Q: The target is the bleomycin resistance protein from Actinomycetes.

Target sequence: MPKPQLFPSVIYRDFDTGAAFLAELGFVEVLVVRDESDPTRVEHSQFRWRDNGGLMAGSVRPDSEHAKESRVGTGGVYLVVDTDAEVDRVHARALAAGGTSIREPEDMDYGGRGSTVRDPEGNEWSIGSYPGE

Starting binder: MSVLEELIEKMDIAKGFFNDDRVIEEVKNRAKDYQDNNGVDDKEASIRFLKGELKELEKKRDRSDLFSEEYNMYNMLVALHRQAVRRLQR

Modelled complex:
């Protein structure tokens, strides 16, 4: 399998709440590098999405162009799940974790099922069973 | 596990997210060579080594395009080396 060539980068004001939301979507934590002088702040992290995907996340850093405040809430991607039923389950877990429904689960004209949630910091995540062929 | 061993292990874990891991391998090899030749008991020497690596990595990160794989790679290396330095200073 080729290495992924695209990794989203997401900046959180409250990393632990953001990471908990990511876990409810189905991301698996691979690495979290915390600031030892303030362990609530994360300087680098990597999360895996299933077999061939992932994202990087970090805490806002006021003096960083990469991690500045204006980047909070500007992230999000389309996440593929295996089944229509999983779309509904992920959507429900996201709401229970503090997310807001932007689009309720529904069958899509192009196939499969889809939904969209907004996380507590404004990133918008689409969840679908259509594999994007 | 020593701080240097943890640093090397974490770089191995992190490298799976990058298409070109040659820089990461070079950084790992320098840390491994240092560890093999100097032992881990001398905290001050280890801190000096890691701070030297950290300064070069920060320089390369700061020269990289903010939205590039290269920036993200160097930022990961900076974060790991900074963590290692701070753990040795405790």
């Amino acid at each position: 399998m080729p290495k992924p060539q695209l990794f989203p980068s997401v900046i959180y004001r409250d990393f632990d709440t953001g990471a908990a939301f990511l876990a409810e979507l189905g991301f698996v934590e691979v690495l979290v590098v915390r600031d030892e002088s303030d362990p609530t702040r994360v300087e680098h992290s990597q999360f895996r999405w299933r077999d061939n995907g992932g994202l990087m996340a970090g805490s806002v850093r006021p003096d960083s162009e990469h991690a500045k405040e204006s980047r909070v809430g500007t992230g999000g991607v389309y996440l593929v799940v295996d089944t229509d039923a999983e779309v509904d389950r992920v959507h429900a877990r996201a709401l229970a974790a503090g997310g807001t429904s932007i689009r309720e689960p529904e069958d899509m004209d192009y196939g499969g099922r889809g939904s969209t949630v907004r996380d507590p910091e404004g990133n918008e995540w689409s969840i679908g069973s259509y594999p994007g062929e | 596990m020593s701080v240097l061993e943890e640093l090397i292990e974490k770089m191995d874990i992190a490298k799976g997210f990058f298409n070109d891991d040659r820089v990461i391998e070079e950084v790992k090899n320098r840390a491994k060579d240092y560890q093999d030749n100097n032992g881990v008991d001398d905290k001050e020497a280890s801190i000096r080594f890691l701070k030297g690596e950290l300064k070069e990595l920060e320089k390369k990160r700061d020269r990289s395009d903010l939205f590039s794989e290269e920036y993200n790679m160097y930022n990961m290396l900076v974060a790991l080396h900074r963590q290692a330095v701070r753990r040795l200073q405790r």

A: All structures and outcomes here come from computation, not from laboratory measurement.

Q: The first round gives the binder phenylalanine in place of Lys10, leucine in place of Asn75 and phenylalanine in place of Arg86. Lys10 grazes the target's Leu31, Asn75 hydrogen-bonds to its Glu43 backbone, and Arg86 forms a salt bridge with its Asp35. What happens?

A: The calculation strongly disfavors this and finds no reliable binding pose. Stripping polar groups from beside acidic target residues may be responsible.

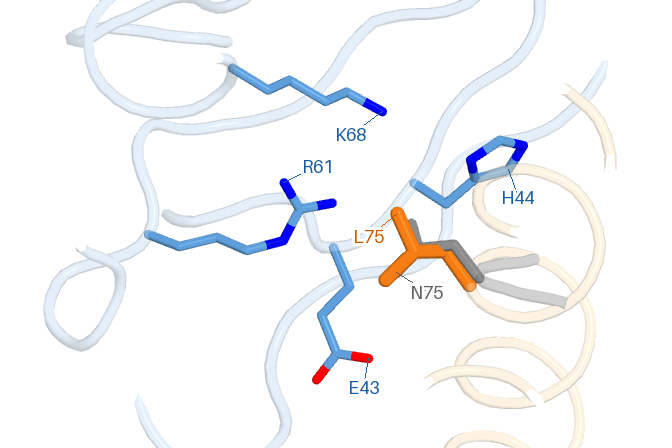
Leucine in place of Asn75 near target Glu43, His44 and Arg61, with the old side chain gray, the new orange and target residues blue. The close-ups each come from a single predicted structure, whose polar contacts are dashed; the discussion ignores those that don't recur across predictions.

Q: What about isoleucine in place of Lys15, arginine in place of Gln83 and lysine in place of Arg86? Lys15 has no lasting contact, while Gln83 hydrogen-bonds to target Glu36.

A: The modelled interface deteriorates. Arg83 pairs with Glu36 and Lys86 keeps the Asp35 bridge, but binder Arg87 loses its own bridge to Glu36, suggesting competition for one carboxylate.

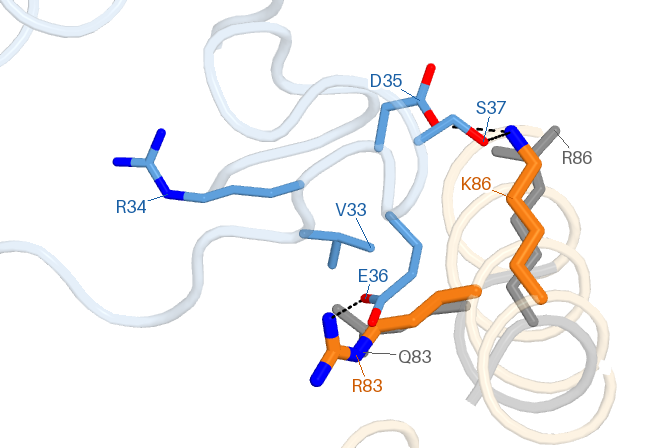
Arginine in place of Gln83 and lysine in place of Arg86, beside target Val33 through Ser37.

Q: Next come glutamate in place of Gly16, which makes no steady contact, and tryptophan in place of Tyr71, which rests on target His66.

A: This is a predicted gain and becomes the running best. Glu16 only brushes target Lys3 and Phe7, and Trp71 target Arg61, so the contacts leave the gain unexplained.

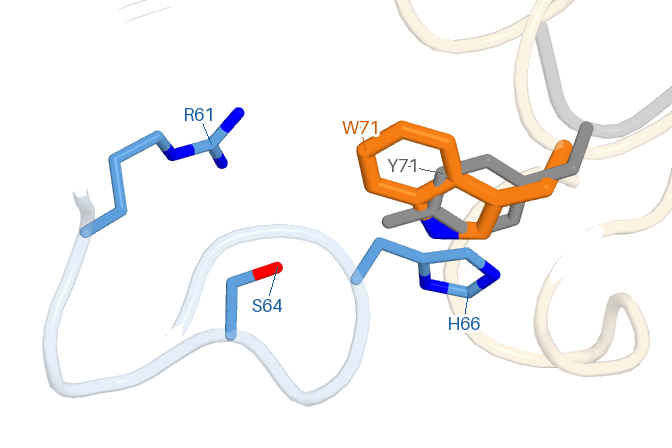
Tryptophan in place of Tyr71, with target Arg61, Ser64 and His66.

Q: And methionine in place of Phe17, glutamate in place of Asp21 and glutamine in place of Arg86? Phe17, in the first helix, lies across target Phe7, Gln46 to Arg48 and Gly54 to Met56. Asp21 now just reaches target Lys3, and Arg86 leans on Glu36.

A: The modelled interface improves, and all three are carried forward. Met17 covers much of the same patch, the longer Glu21 bridges to Lys3, and Gln86 hydrogen-bonds to target Asp35 and the Glu36 backbone. Any of these could contribute.

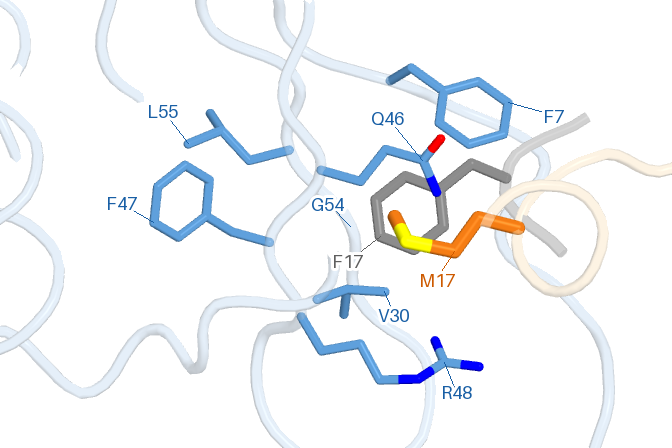
Methionine in place of Phe17, with target Phe7, Val30, Gln46, Phe47 and Arg48.

Q: How do leucine in place of Asn19, leucine in place of Phe67 and histidine in place of Arg82 fare? On the target, Asn19 hydrogen-bonds to the Pro4 backbone, Phe67 lies against Arg71, and Arg82 bridges Asp35 and Glu43.

A: They are predicted to diminish binding. Both leucines make only glancing contact, and His82 offers a hydrogen bond to Glu43, probably a poor substitute for the salt bridges.

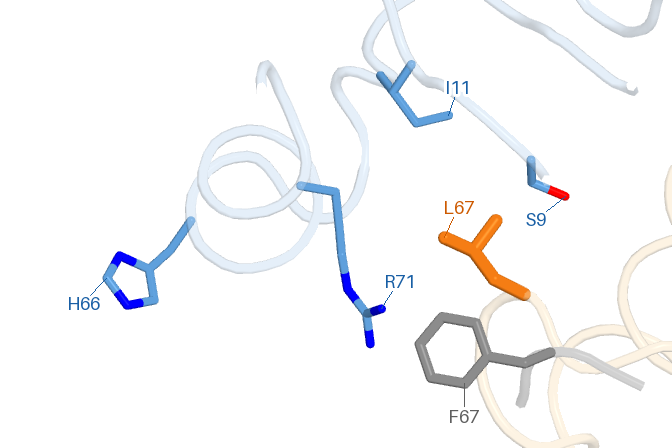
Leucine in place of Phe67, with target Ser9, His66 and Arg71.

Q: Suppose we take tyrosine in place of that bridging Arg82, and asparagine in place of Arg90, which skims target Glu36?

A: The predicted loss is large, with no trustworthy pose. Removing positive charge opposite the target's acidic cluster is a plausible cause.

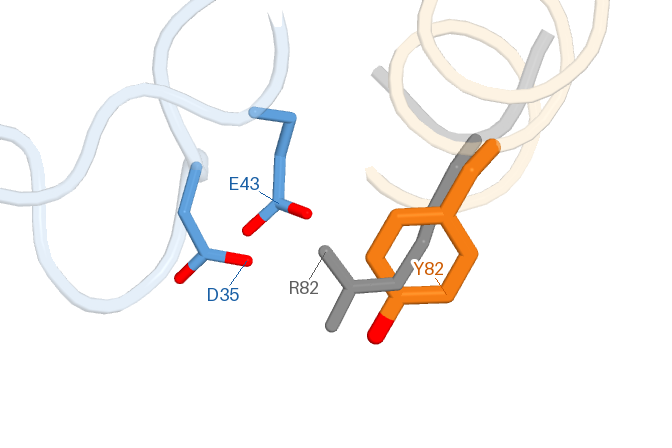
Tyrosine in place of Arg82, with target Asp35 and Glu43.

Q: What of arginine in place of Glu69, which sits against target Phe7, and asparagine in place of Arg87, which pairs with target Glu36?

A: The modelled interface deteriorates sharply, leaving the binder's placement uncertain. Asparagine cannot form Arg87's salt bridge, though the charge reversal at 69 may also matter.

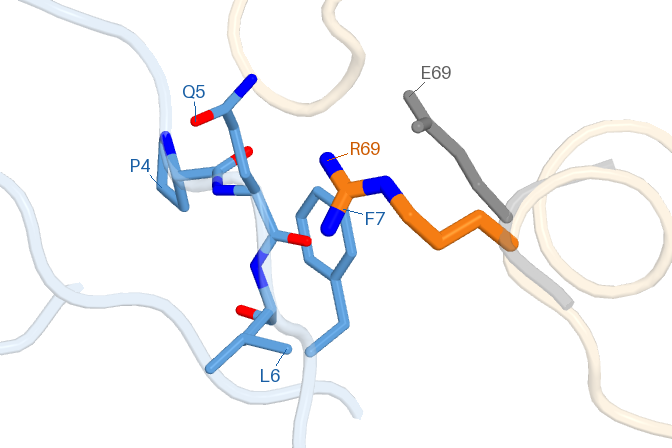
Arginine in place of Glu69, overlaid on the earlier design's pose, with target Pro4 through Phe7.

Q: Now the fourth helix gets asparagine in place of Glu69, aspartate in place of Asn75 and glutamine in place of Ala79. Asn75 hydrogen-bonds to target Arg61 and the Glu43 backbone, and Ala79 nestles against target Val33 and Glu43.

A: The calculation disfavors the set. Asn69 stays on Phe7 and Asp75 bridges to Arg61, but Gln79 trades Val33 for target His44. A larger residue at 79 may fit poorly, since backbone hydrogen bonds elsewhere also vanish.

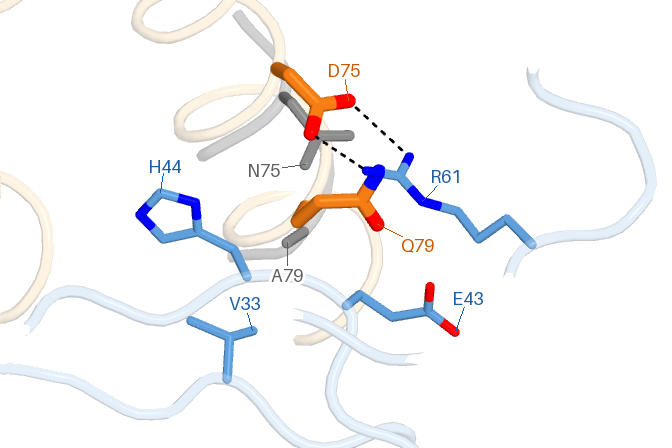
Glutamine in place of Ala79 and aspartate in place of Asn75, with target Val33, Glu43, His44 and Arg61.

Q: What follows from tyrosine in place of Phe18, a loop residue touching target Lys3 and Met56, and proline in place of Arg82, the partner of Asp35 and Glu43?

A: A large predicted loss. Tyr18 adds a hydrogen bond to target Gln46, but Pro82 has no steady contact. Proline forfeits the salt bridges and probably distorts the fourth helix.

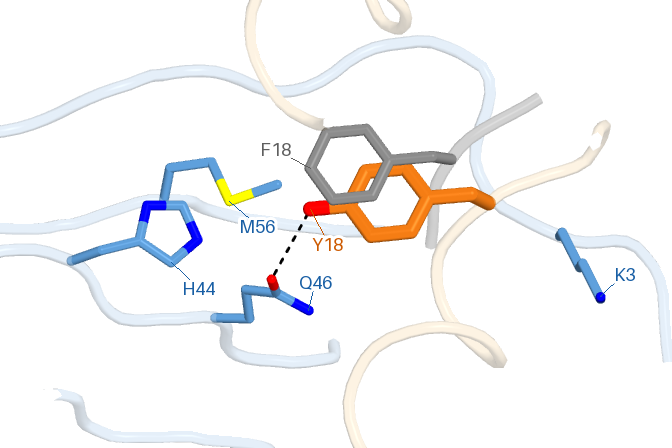
Tyrosine in place of Phe18, with target Lys3, Gln46 and Met56.

Q: And phenylalanine in place of Leu66, which meets target Glu65 and His66, with arginine in place of Gln83, which hydrogen-bonds to target Glu36 and the Arg34 backbone?

A: These are predicted to diminish binding greatly. Phe66 touches target His66 and Arg71, while Arg83 bridges to Glu36 but drops the backbone bond. Glutamine's ability to both donate and accept hydrogen bonds may suit this spot better.

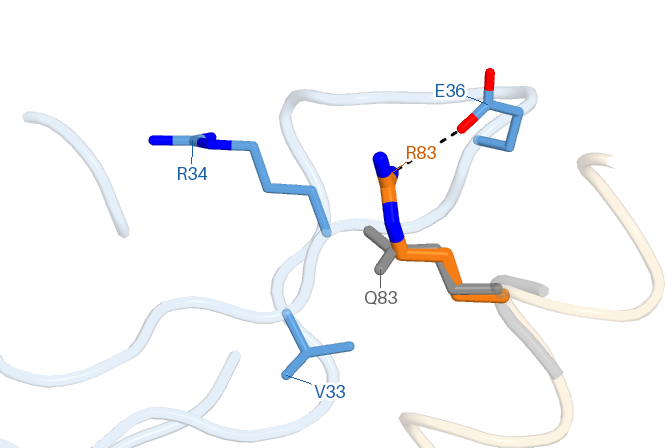
Arginine in place of Gln83, with target Val33, Arg34 and Glu36.

Q: Consider tryptophan in place of Met17, on the target patch around Phe7 and Gln46, and asparagine in place of the salt-bridging Arg82.

A: The pair is disfavored. Trp17 spreads onto target Leu55 and Met56 but leaves Val30, and Asn82 scarcely reaches Asp35. The lost bridges may outweigh any extra packing.

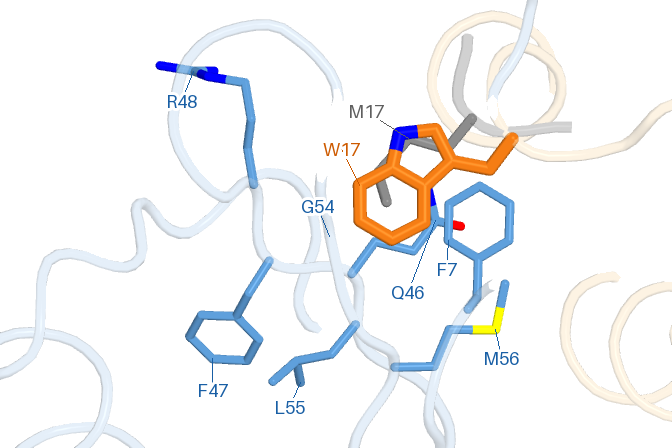
Tryptophan in place of Met17, with target Phe7, Gln46, Leu55 and Met56.

Q: What about leucine in place of Phe67, phenylalanine in place of Gln86 and lysine in place of Arg87? Their present target partners are His66 and Arg71, Asp35 and Glu36, and Glu36, respectively.

A: The modelled interface deteriorates. Leu67 loses Arg71, Phe86 lies on Glu36 and Ser37 without hydrogen bonds, and Lys87 hardly meets Glu36. The acidic loop seems to need well-placed polar partners.

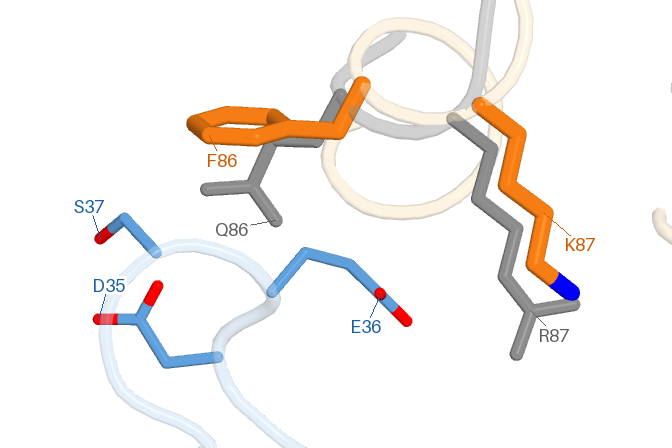
Phenylalanine in place of Gln86 and lysine in place of Arg87, with target Asp35, Glu36 and Ser37.

Q: Then come histidine in place of Trp71, glutamate in place of Asn75 and tryptophan in place of Leu80. Trp71 now packs against and hydrogen-bonds to target His66, Asn75 links target Glu43 and Arg61, and Leu80 covers target Val33.

A: The calculation strongly disfavors them and settles on no dependable pose. Crowding by Trp80 is conceivable, but there are no contacts to show it.

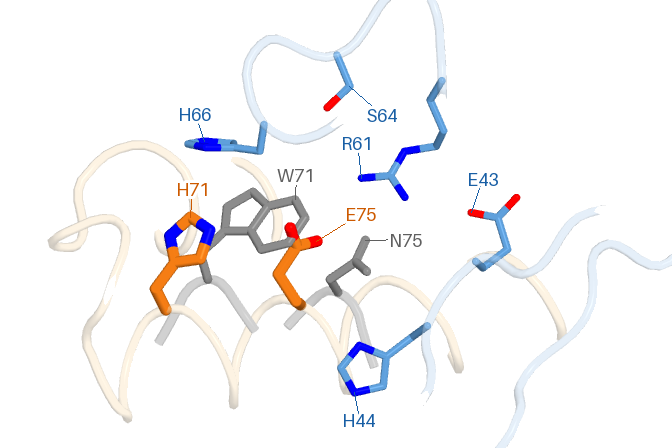
Glutamate in place of Asn75 and histidine in place of Trp71, with target Glu43, Arg61 and His66.

Q: How about aspartate in place of Glu16, tyrosine in place of Trp71 and alanine in place of Met76? Glu16 grazes target Lys3 and Arg48, Trp71 holds His66, and Met76 touches target His44.

A: The prediction is essentially unchanged, so the running best stays. Asp16 makes a backbone hydrogen bond to Lys3, Tyr71 keeps His66 and bonds to Arg61, and Ala76 still reaches His44, suggesting methionine's length is dispensable.

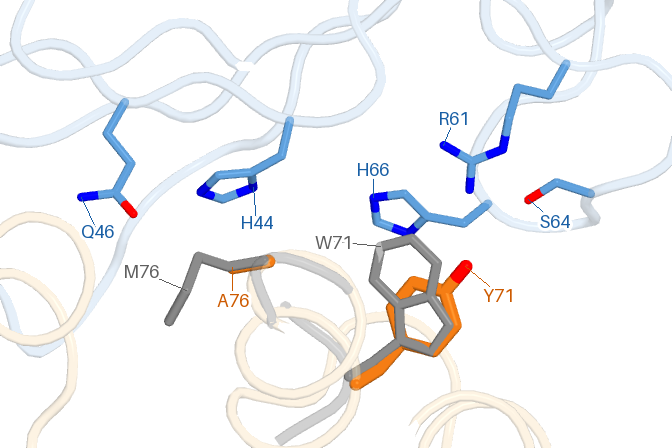
Tyrosine in place of Trp71 and alanine in place of Met76, with target His44, Arg61 and His66.

Q: And tryptophan in place of Lys10, aspartate in place of Glu16 and tyrosine in place of Glu21? Lys10 rests on target Leu31, Glu16 is near target Lys3, and Glu21 pairs with that lysine.

A: That brings a predicted loss. Trp10 keeps Leu31, but Asp16 and Tyr21 only brush Lys3, so the missing salt bridge is a likely contributor.

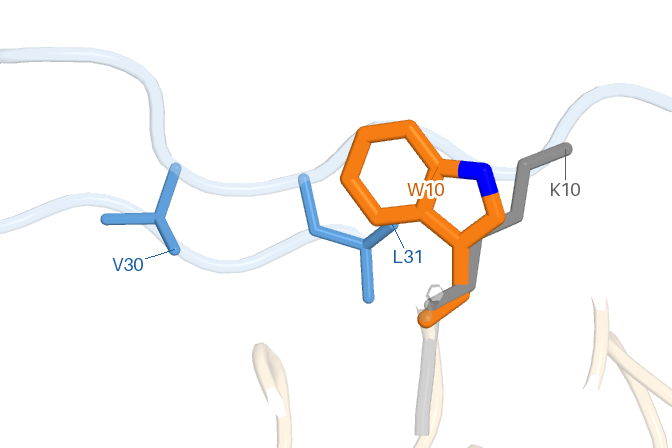
Tryptophan in place of Lys10, with target Val30 and Leu31.

Q: What happens with valine in place of Ala14, glutamate in place of Met17 and alanine in place of Arg82? Ala14's backbone bonds to target Gln46, Met17 covers the adjoining patch, and Arg82 holds Asp35 and Glu43.

A: Predicted binding diminishes steeply, and no credible pose emerges. Putting a charge on a largely nonpolar patch while removing salt bridges could undermine both sites.

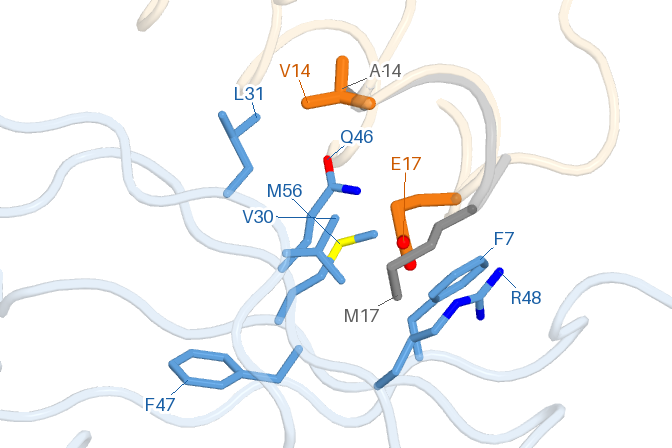
Glutamate in place of Met17 and valine in place of Ala14, overlaid on the earlier pose, with target Phe7, Val30 and Gln46.

Q: Take alanine in place of Leu66 and phenylalanine in place of Trp71, both on target His66, plus methionine in place of Gln86, which bonds to target Asp35 and Glu36.

A: The modelled interface deteriorates badly. Ala66 nearly loses contact, while Phe71 and Met86 still pack but make no hydrogen bonds. Shape alone appears insufficient against these polar residues.

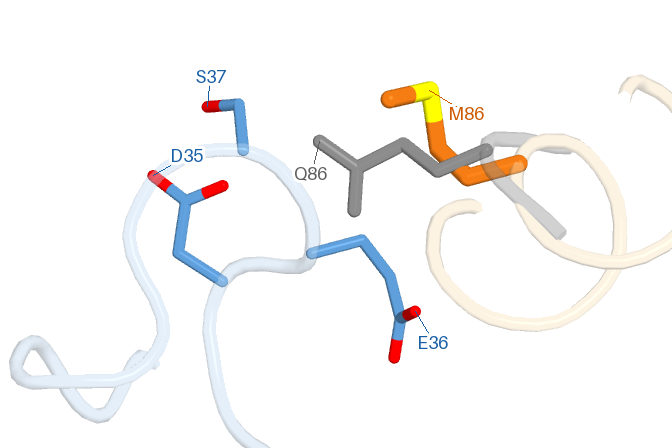
Methionine in place of Gln86, with target Asp35, Glu36 and Ser37.

Q: What about glutamine in place of Glu16, aspartate in place of Asn75 and alanine in place of Met76? On the target, Glu16 skims Lys3 and Arg48, Asn75 bonds to Glu43 and Arg61, and Met76 meets His44.

A: The calculation favors this, making it the running best. Gln16 remains peripheral, Asp75 hydrogen-bonds to His44, and Ala76 packs there too, although binder Ala14 and Lys15 lose backbone bonds. Asp75 earlier appeared in a loss and Ala76 in a neutral round, so context matters; perhaps alanine makes room for aspartate to reach His44.

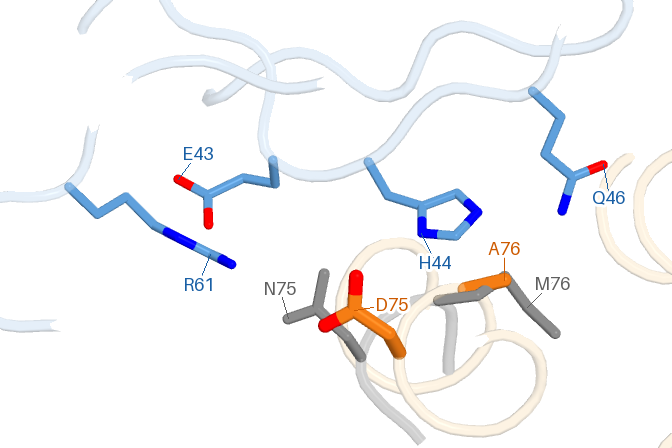
Aspartate in place of Asn75 and alanine in place of Met76, with target Glu43, His44 and Arg61.

Q: Which design is best overall?

A: That last one, with a confidently modelled interface and a large predicted gain over the start. It carries Gln16, Met17, Glu21, Trp71, Asp75, Ala76 and Gln86.

Final binder: MSVLEELIEKMDIAKQMFNDERVIEEVKNRAKDYQDNNGVDDKEASIRFLKGELKELEKKRDRSDLFSEEWNMYDALVALHRQAVQRLQR

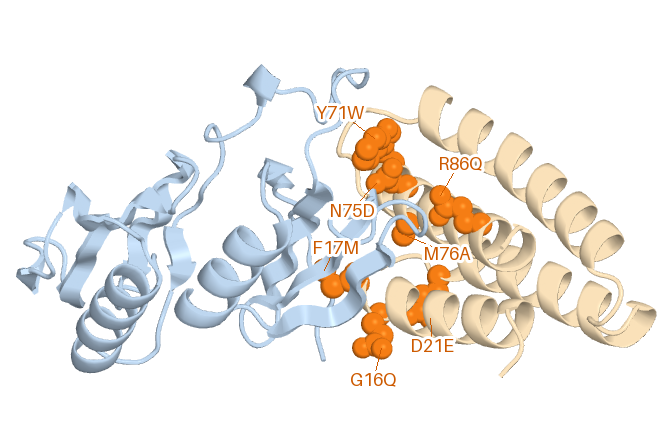
The final complex, with target pale blue, binder pale orange and side chains that differ from the start as orange spheres.

Q: What does this target want from a binder?

A: Mutations always came in groups, so individual preferences are inferences. Along the target's strands, the predictions favor nonpolar side chains: Met17 by Gln46 and Gly54, Phe18 on Phe7 and Met56, and Ala79 and Leu80 on Val33. Target His44 suits Asp75 with a small Ala76, while target His66 suits Leu66, Phe67 and a hydrogen-bonding aromatic at 71.

The target's charged residues call for polar partners: Glu21 for Lys3, Arg82 for Glu43, Arg87 for Glu36, and glutamines at 83 and 86 along the Arg34 to Glu36 stretch. The predictions argue against replacing Arg82 or Arg87, adding arginine at 83, or putting nonpolar residues at 86 or a charge at 17.